Mutating a nanobody against a clostridial zinc ribbon protein

The surface covered by this nanobody joined the strands and loop near the target's amino terminus to a neighbouring helical region, with exposed hydrophobic side chains flanked by charged ones. The target was a zinc ribbon domain-containing protein from an unclassified Clostridium. Every structure and binding effect described here was computed, and none was measured.

Target sequence: MNLNRKCFFCGTRYHYCPSCPDDELKPVWHVLFCKETCKQMDKILSDHTFKKIADAEAYAALSALTYDLDKIDNPDNVRHIKEILASHKTKKTPQKTPDATASEKQ

Starting nanobody, numbered sequentially along the chain: QVQLAESGGGLVQPGGSLRLSCSASGGIFSIRMMGWYRQAPGKQRELVASILTTSDRDTNYADSVKGRFTISRDNVEKRVYLEMNNLKPEDTAVYYCNAVTLDDQYWGQGTQVTVSS

Co-folded model of the target and the binder:
């Protein structure tokens, strides 16, 4: 399969062809992101940068997502995530690859 | 809202060169990707080249233009350029600048490129 796109958030190469049968029903945000988690994290970091959300709100939003920092090939995004996580030193640190993503209400 | 202004189109002989330019204004800090599409009469609009705003090297080209066209950007002024070399009659089209934000895509008015002897 031809990996014809690079994810704006994590740098992962992926395939997206909106005119192809396999992709024609996919949301158009695939032009920028390989997966929805990347789109969600991009919005969280952007909102934090432009002060639409505070550190605590950004921390909570990131903590609700499952992701692997080692898979993000974008140094600025990794640095920003780490800064947000460090701003609120709580017992609820993001877990790499938990068995269940879910769970507790926040 | 992002506004896009293209320039640089025109008439050129086969084998010639053109340089397209596009500048963005308005909510420019939200732009994640810029690029060029083209549409020939009776055909669908197709990607020509795109570039992410995070790097000068994160480019994507249509197979038909690889090696002949080069996309580049000026991040400070949110401009994107398309250097078109060794132009062929098949490159004749209206060329549109494109900008992609998290929530939307924006298009310029288009600039005509005509390659004919």
């Amino acid at each position: 399969m031809n990996l014809n796109r690079k994810c704006f958030f994590c740098g992962t190469r992926y395939h997206y062809c909106p005119s192809c049968p396999d992709d024609e029903l996919k949301p158009v945000w695939h032009v920028l992101f390989c997966k929805e988690t990347c789109k969600q994290m991009d919005k969280i970091l952007s909102d934090h940068t432009f002060k639409k959300i505070a550190d605590a709100e950004a921390y909570a939003a990131l903590s609700a997502l499952t992701y692997d920092l080692d898979k993000i090939d974008n140094p600025d995004n990794v640095r920003h995530i780490k800064e947000i996580l460090a701003s609120h030193k709580t017992k609820k640190t993001p877990q790499k690859t938990p068995d269940a993503t879910a769970s507790e209400k926040q | 809202q992002v506004q896009l202004a293209e320039s640089g189109g025109g008439l050129v002989q086969p084998g010639g060169s053109l340089r397209l330019s596009c500048s963005a204004s308005g909510g420019i800090f939200s732009i994640r990707m810029m690029g060029w599409y083209r549409q020939a009469p009776g055909k669908q609009r197709e990607l020509v080249a795109s570039i992410l705003t995070t790097s000068d090297r994160d480019t994507n080209y249509a197979d038909s233009v690889k090696g002949r066209f080069t996309i580049s950007r000026d991040n400070v002024e949110k401009r994107v350029y398309l250097e078109m070399n060794n132009l062929k009659p098949e490159d004749t089209a209206v060329y549109y600048c494109n900008a992609v934000t998290l929530d939307d895509q924006y298009w310029g008015q288009g600039t005509q490129v005509t390659v004919s002897s």

In the starting model, the binder's CDR1 lay against the target's Phe8, Val31, Leu32 and Asp42. CDR2 covered target Lys6 and Phe8, while CDR3 reached target Leu32, Phe33 and Lys43. This nanobody served as the first working design, and each mutant was built from and compared with the working design of the moment.

The first mutant had tyrosine in place of Arg32, a CDR1 residue that rested against the target's Phe8 and Leu32 and formed a salt bridge with its Asp42. Computed binding went down, and no reliable bound arrangement emerged. Tyrosine can cover hydrophobic groups but carries no positive charge, so the missing salt bridge was a likely cause.

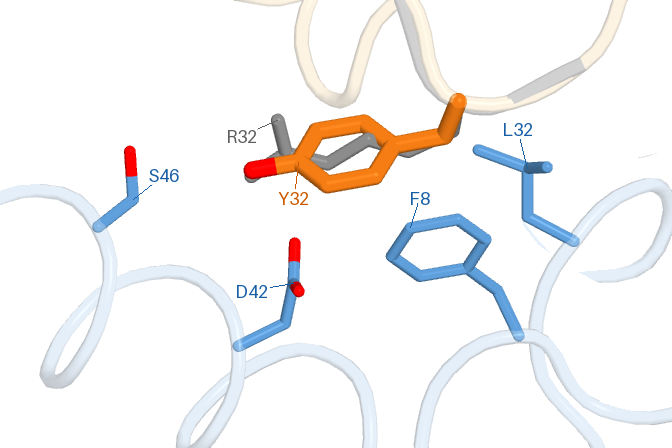
Tyrosine in place of Arg32, overlaid on the earlier pose, with the old side chain gray, the new one orange, and target Phe8, Leu32, Asp42 and Ser46 blue. In every panel, a dashed line is a polar contact in that particular model; the text follows the consensus of the predictions, so the two can differ.

Serine in place of Arg32 came together with isoleucine in place of Asp58. The arginine had paired with target Asp42, and the CDR2 aspartate with target Lys6. Predicted affinity decreased, and the nanobody's position became uncertain. Both mutations removed a charge matched to the target, so either could have been responsible.

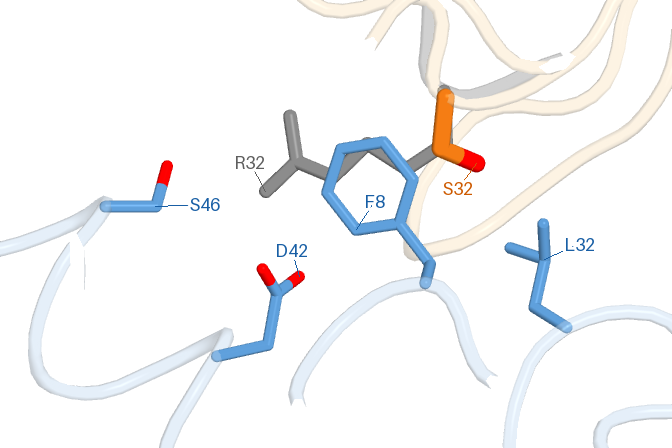
Serine in place of Arg32, overlaid on the earlier pose beside target Phe8, Leu32, Asp42 and Ser46.

The next mutant carried threonine in place of Ser30 and isoleucine in place of Leu102. The CDR1 serine had no lasting contact, while the CDR3 leucine touched target Phe33 and Lys43. The pair came out ahead in the prediction and entered the working design. Thr30 also lacked a steady partner, but Ile102 lay against target Lys39, Asp42 and Lys43. A better fit along that helix was plausible, although neither mutation was tried alone.

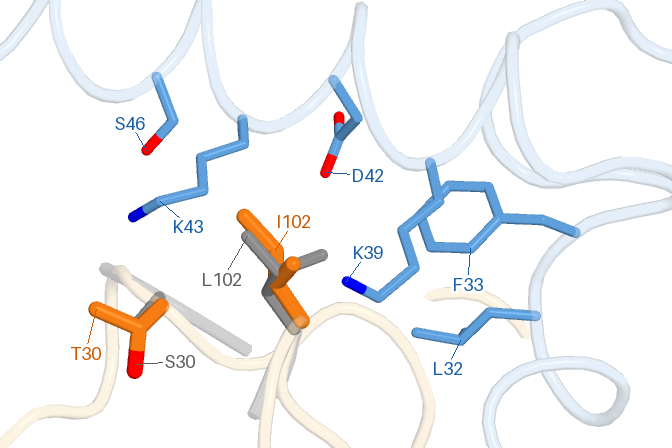
Isoleucine in place of Leu102 and threonine in place of Ser30, with target Phe33, Lys39, Asp42 and Lys43.

Glycine in place of Arg32 was combined with glycine in place of Gln105. By now the arginine had added a hydrogen bond to target Ser46, whereas the CDR3 glutamine only grazed target Val28 and Val31. Computed binding went down sharply, leaving no dependable model of the complex. The lost arginine contacts probably mattered, and the glycines may also have loosened both loops.

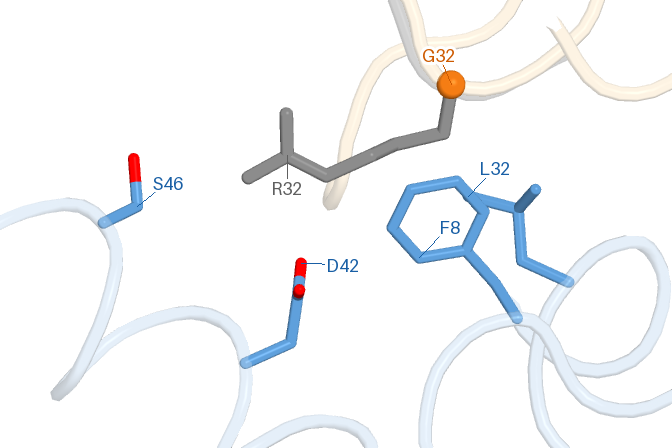
Glycine in place of Arg32, overlaid on the earlier pose near target Phe8, Leu32, Asp42 and Ser46.

Another mutant had methionine in place of Thr54, which touched target Phe8 from CDR2, and tryptophan in place of Asp103, which brushed target Lys39 and Lys43 from CDR3. It came out far behind in the prediction and could not be placed reliably. Added bulk at either site, or loss of a negative charge near the lysines, might have explained this.

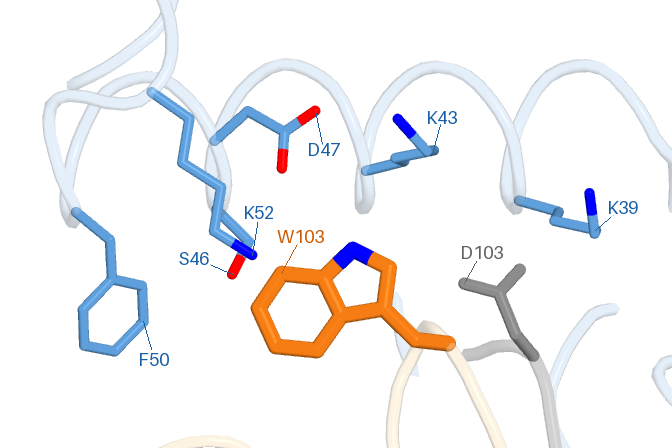
Tryptophan in place of Asp103, with target Lys39, Lys43, Ser46, Asp47, Phe50 and Lys52.

Asparagine in place of Thr54 changed that same neighbour of target Phe8 on its own. Predicted affinity increased greatly, and the mutation was kept. Asn54 still leaned on Phe8 and now also formed a hydrogen bond to its backbone, while binder Arg32 lost its bond to target Ser46. An asparagine amide reaches farther than a threonine hydroxyl, which probably brought the backbone within range.

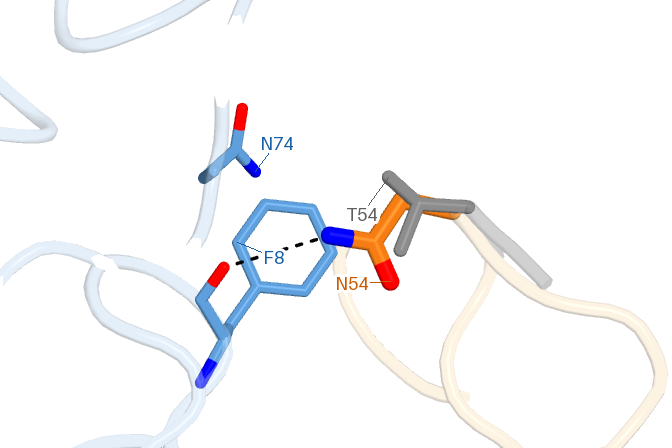
Asparagine in place of Thr54, with target Phe8 and Asn74.

Aspartate in place of Leu52 altered a CDR2 side chain nestled against target Lys6 and Phe8. This was predicted to be very harmful, and no clear binding position was found. A nearby lysine might seem to invite an acid, but burying a carboxylate beside an aromatic ring is costly, and the leucine's hydrophobic contact was probably worth more.

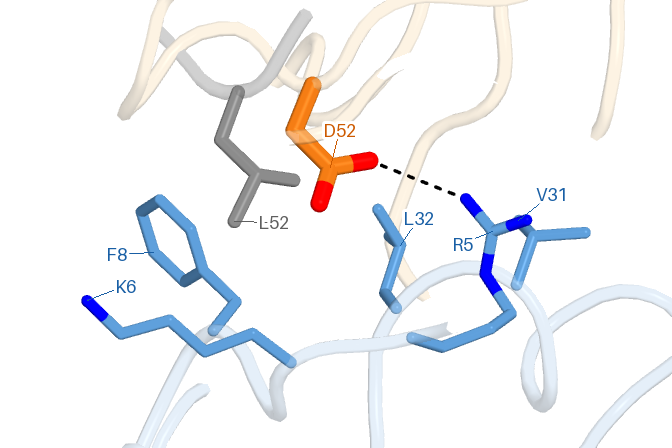
Aspartate in place of Leu52, with target Arg5, Lys6, Phe8, Val31 and Leu32.

Methionine in place of Thr53 was paired with histidine in place of Asp104. The CDR2 threonine only skimmed target Phe8, and the CDR3 aspartate had no regular partner. Computed binding went up strongly, and both mutations joined the working design. Neither new residue gained a contact, but binder Asp56 now lay against target Lys6 and took over the salt bridge to it from binder Asp58. CDR2 may have settled differently, though the contacts did not reveal which mutation mattered.

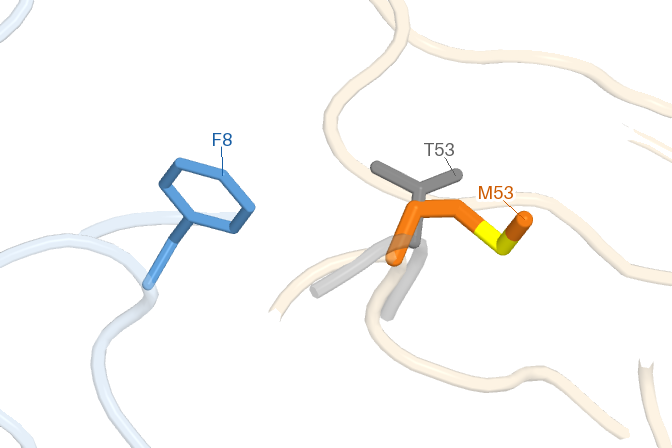
Methionine in place of Thr53, with target Phe8.

Arginine in place of Asp58 reversed the charge of a residue that now touched target Lys6 and formed a salt bridge with target Arg13. Predicted affinity decreased steeply. Arg58 still met Lys6, putting like charges close together, and repulsion was the likely cause. The wider interface shifted too: binder Asn54 lost its backbone hydrogen bond, among other losses, and gains such as a bond from binder Ser55 to target Asp76 apparently did not compensate.

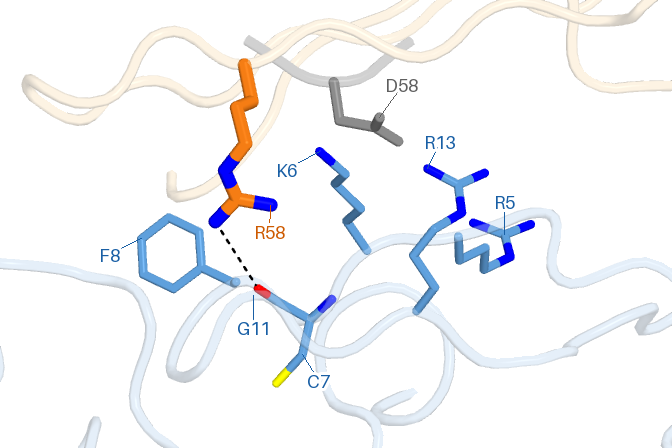
Arginine in place of Asp58, with target Arg5, Lys6, Phe8 and Arg13.

Glutamate in place of Leu52 came with valine in place of Asp58. The leucine had covered target Lys6 and Phe8, and the aspartate had engaged target Lys6 and Arg13. The mutant came out far behind in the prediction, with no trustworthy bound structure. It put charge at a hydrophobic contact and removed charge from a salt bridge, and either might have sufficed.

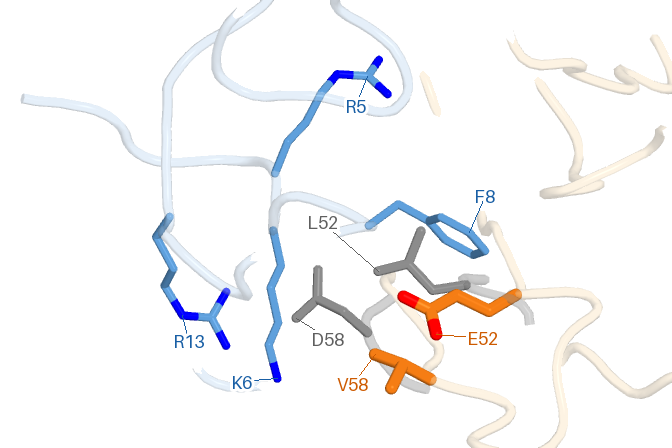
Glutamate in place of Leu52 and valine in place of Asp58, with target Arg5, Lys6, Phe8 and Arg13.

Next came leucine in place of Arg32, the partner of target Phe8, Leu32 and Asp42, and alanine in place of Asp103, which hardly reached target Lys43. Computed binding went down a long way, and the binding geometry was unresolved. As with tyrosine, hydrophobic bulk seemed a poor substitute for the arginine's charge, though the alanine may have contributed.

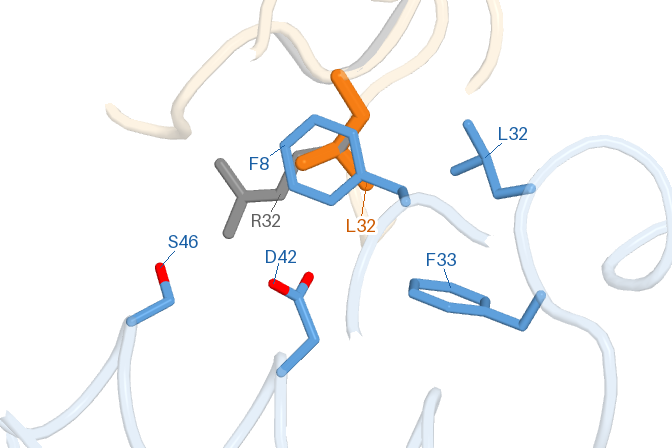
Leucine in place of Arg32, overlaid on the earlier pose near target Phe8, Leu32, Phe33, Asp42 and Ser46.

Methionine in place of Leu52 put a different hydrophobic residue beside target Lys6 and Phe8. It was predicted to be harmful. Met52 touched the same residues, so the contacts offered no explanation; perhaps the branched, less flexible leucine fitted more snugly.

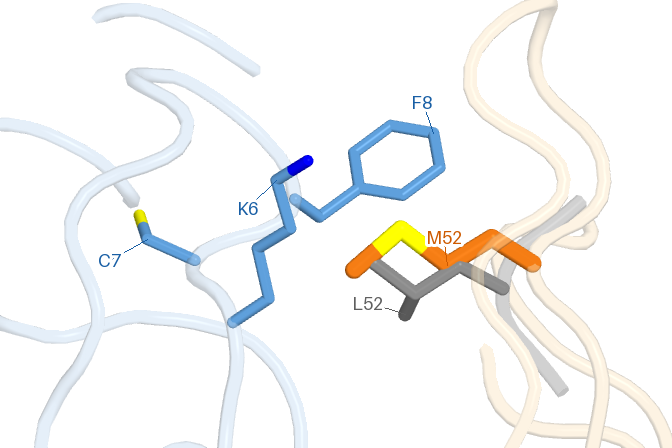
Methionine in place of Leu52, with target Lys6, Cys7 and Phe8.

Phenylalanine in place of Asn54 and proline in place of Asp56 changed the CDR2 residues that bonded to the target's Phe8 backbone and Lys6 side chain, respectively. Predicted affinity decreased greatly, and the model gave no firm placement. Neither new side chain could supply those polar interactions, and proline may also have distorted the loop.

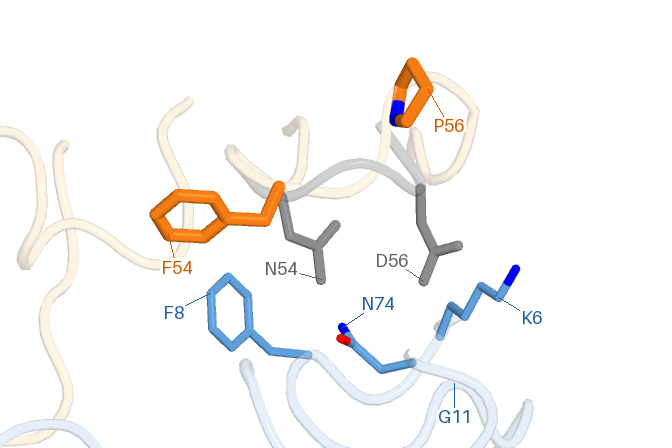
Proline in place of Asp56 and phenylalanine in place of Asn54, overlaid on the earlier pose with target Lys6, Phe8, Gly11 and Asn74.

Threonine in place of Leu52, the neighbour of target Lys6 and Phe8, was joined by arginine in place of Val100, which sat on target Leu32 from CDR3. Computed binding went down. Thr52 kept only Phe8, Arg100 met target Val31 instead of Leu32, and binder Asp58 gained a hydrogen bond to the backbone of target Lys6. Poorer hydrophobic packing at either mutated site could have outweighed that bond.

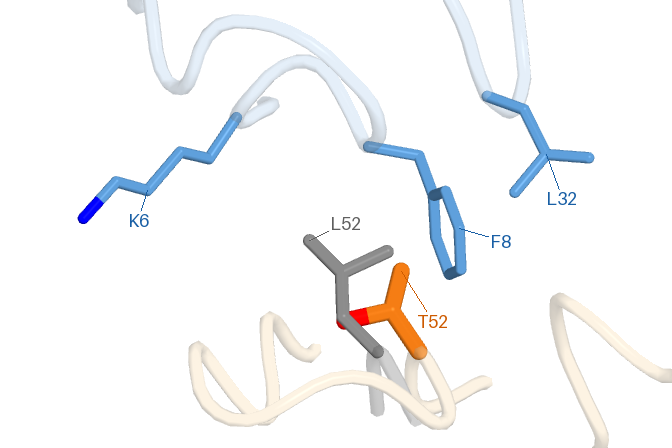
Threonine in place of Leu52, with target Lys6, Phe8 and Leu32.

Tyrosine in place of Phe29 added a hydroxyl to a CDR1 ring lying against target Phe50. It came out about level in the prediction, and the working design kept phenylalanine. Tyr29 made the same contact, suggesting that the hydroxyl added little to what the ring provided.

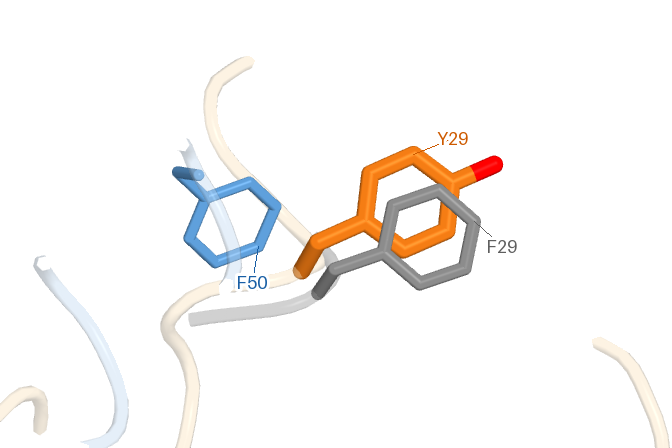
Tyrosine in place of Phe29, with target Phe50.

Isoleucine in place of Asn54 was combined with asparagine in place of Asp103. Asn54 had bonded to the backbone of target Phe8, while Asp103 made only glancing contact with target Lys43. The pair was predicted to be very harmful, and the complex was poorly defined. Isoleucine's side chain cannot form a hydrogen bond, a likely reason, though its effect was not isolated.

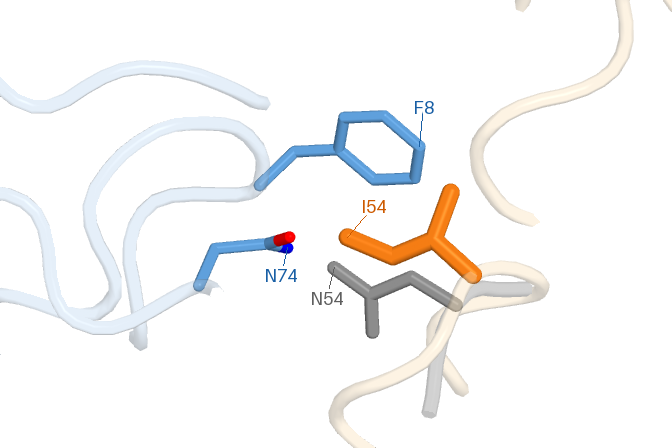
Isoleucine in place of Asn54, overlaid on the earlier pose with target Phe8 and Asn74.

Methionine in place of Asn54 changed only that partner of the target's Phe8 backbone. Computed binding went down markedly. Met54 still touched Phe8 but made no hydrogen bond, and binder Leu52 lost its own contact with Phe8. This supported the inference that position 54 needed a well-placed polar group as well as packing.

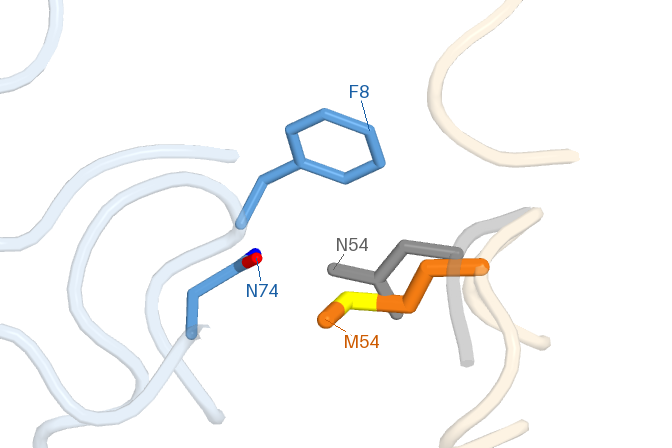
Methionine in place of Asn54, with target Phe8 and Asn74.

The best design overall carried threonine in place of Ser30, methionine in place of Thr53, asparagine in place of Thr54, isoleucine in place of Leu102 and histidine in place of Asp104. Its predicted affinity was far above that of the start, and its interface was modelled with confidence.

Final sequence: QVQLAESGGGLVQPGGSLRLSCSASGGIFTIRMMGWYRQAPGKQRELVASILMNSDRDTNYADSVKGRFTISRDNVEKRVYLEMNNLKPEDTAVYYCNAVTIDHQYWGQGTQVTVSS

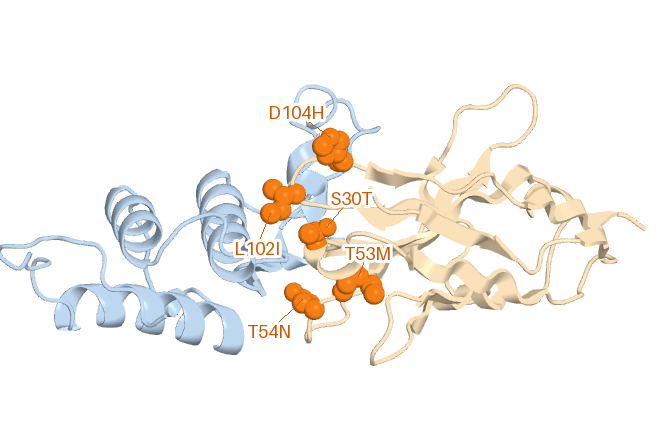
The whole final complex, with the target pale blue, the binder pale orange and the side chains that differ from the start as orange spheres.

Taken together, the predictions favored a binder that surrounded the target's Phe8 and Leu32 and matched the charges on either side. Around Phe8, they preferred arginine at binder position 32, which also reached target Asp42, leucine at 52, and asparagine at 54 to bond with the backbone. Aspartates at binder positions 56 and 58 complemented target Lys6 and Arg13.

Elsewhere, the favored binder presented hydrophobic side chains: Met33 against target Val31 and Leu32, Val100 against target Leu32, Ile102 along the helix bearing target Lys43, and phenylalanine or tyrosine at 29 against target Phe50. Binder Met53 and His104 were favored as a pair despite making little contact. The predictions argued against replacing the binder's Arg32, putting a positive charge at 58, placing an acid or even methionine at 52, or trading the amide at 54 for a hydrophobic side chain.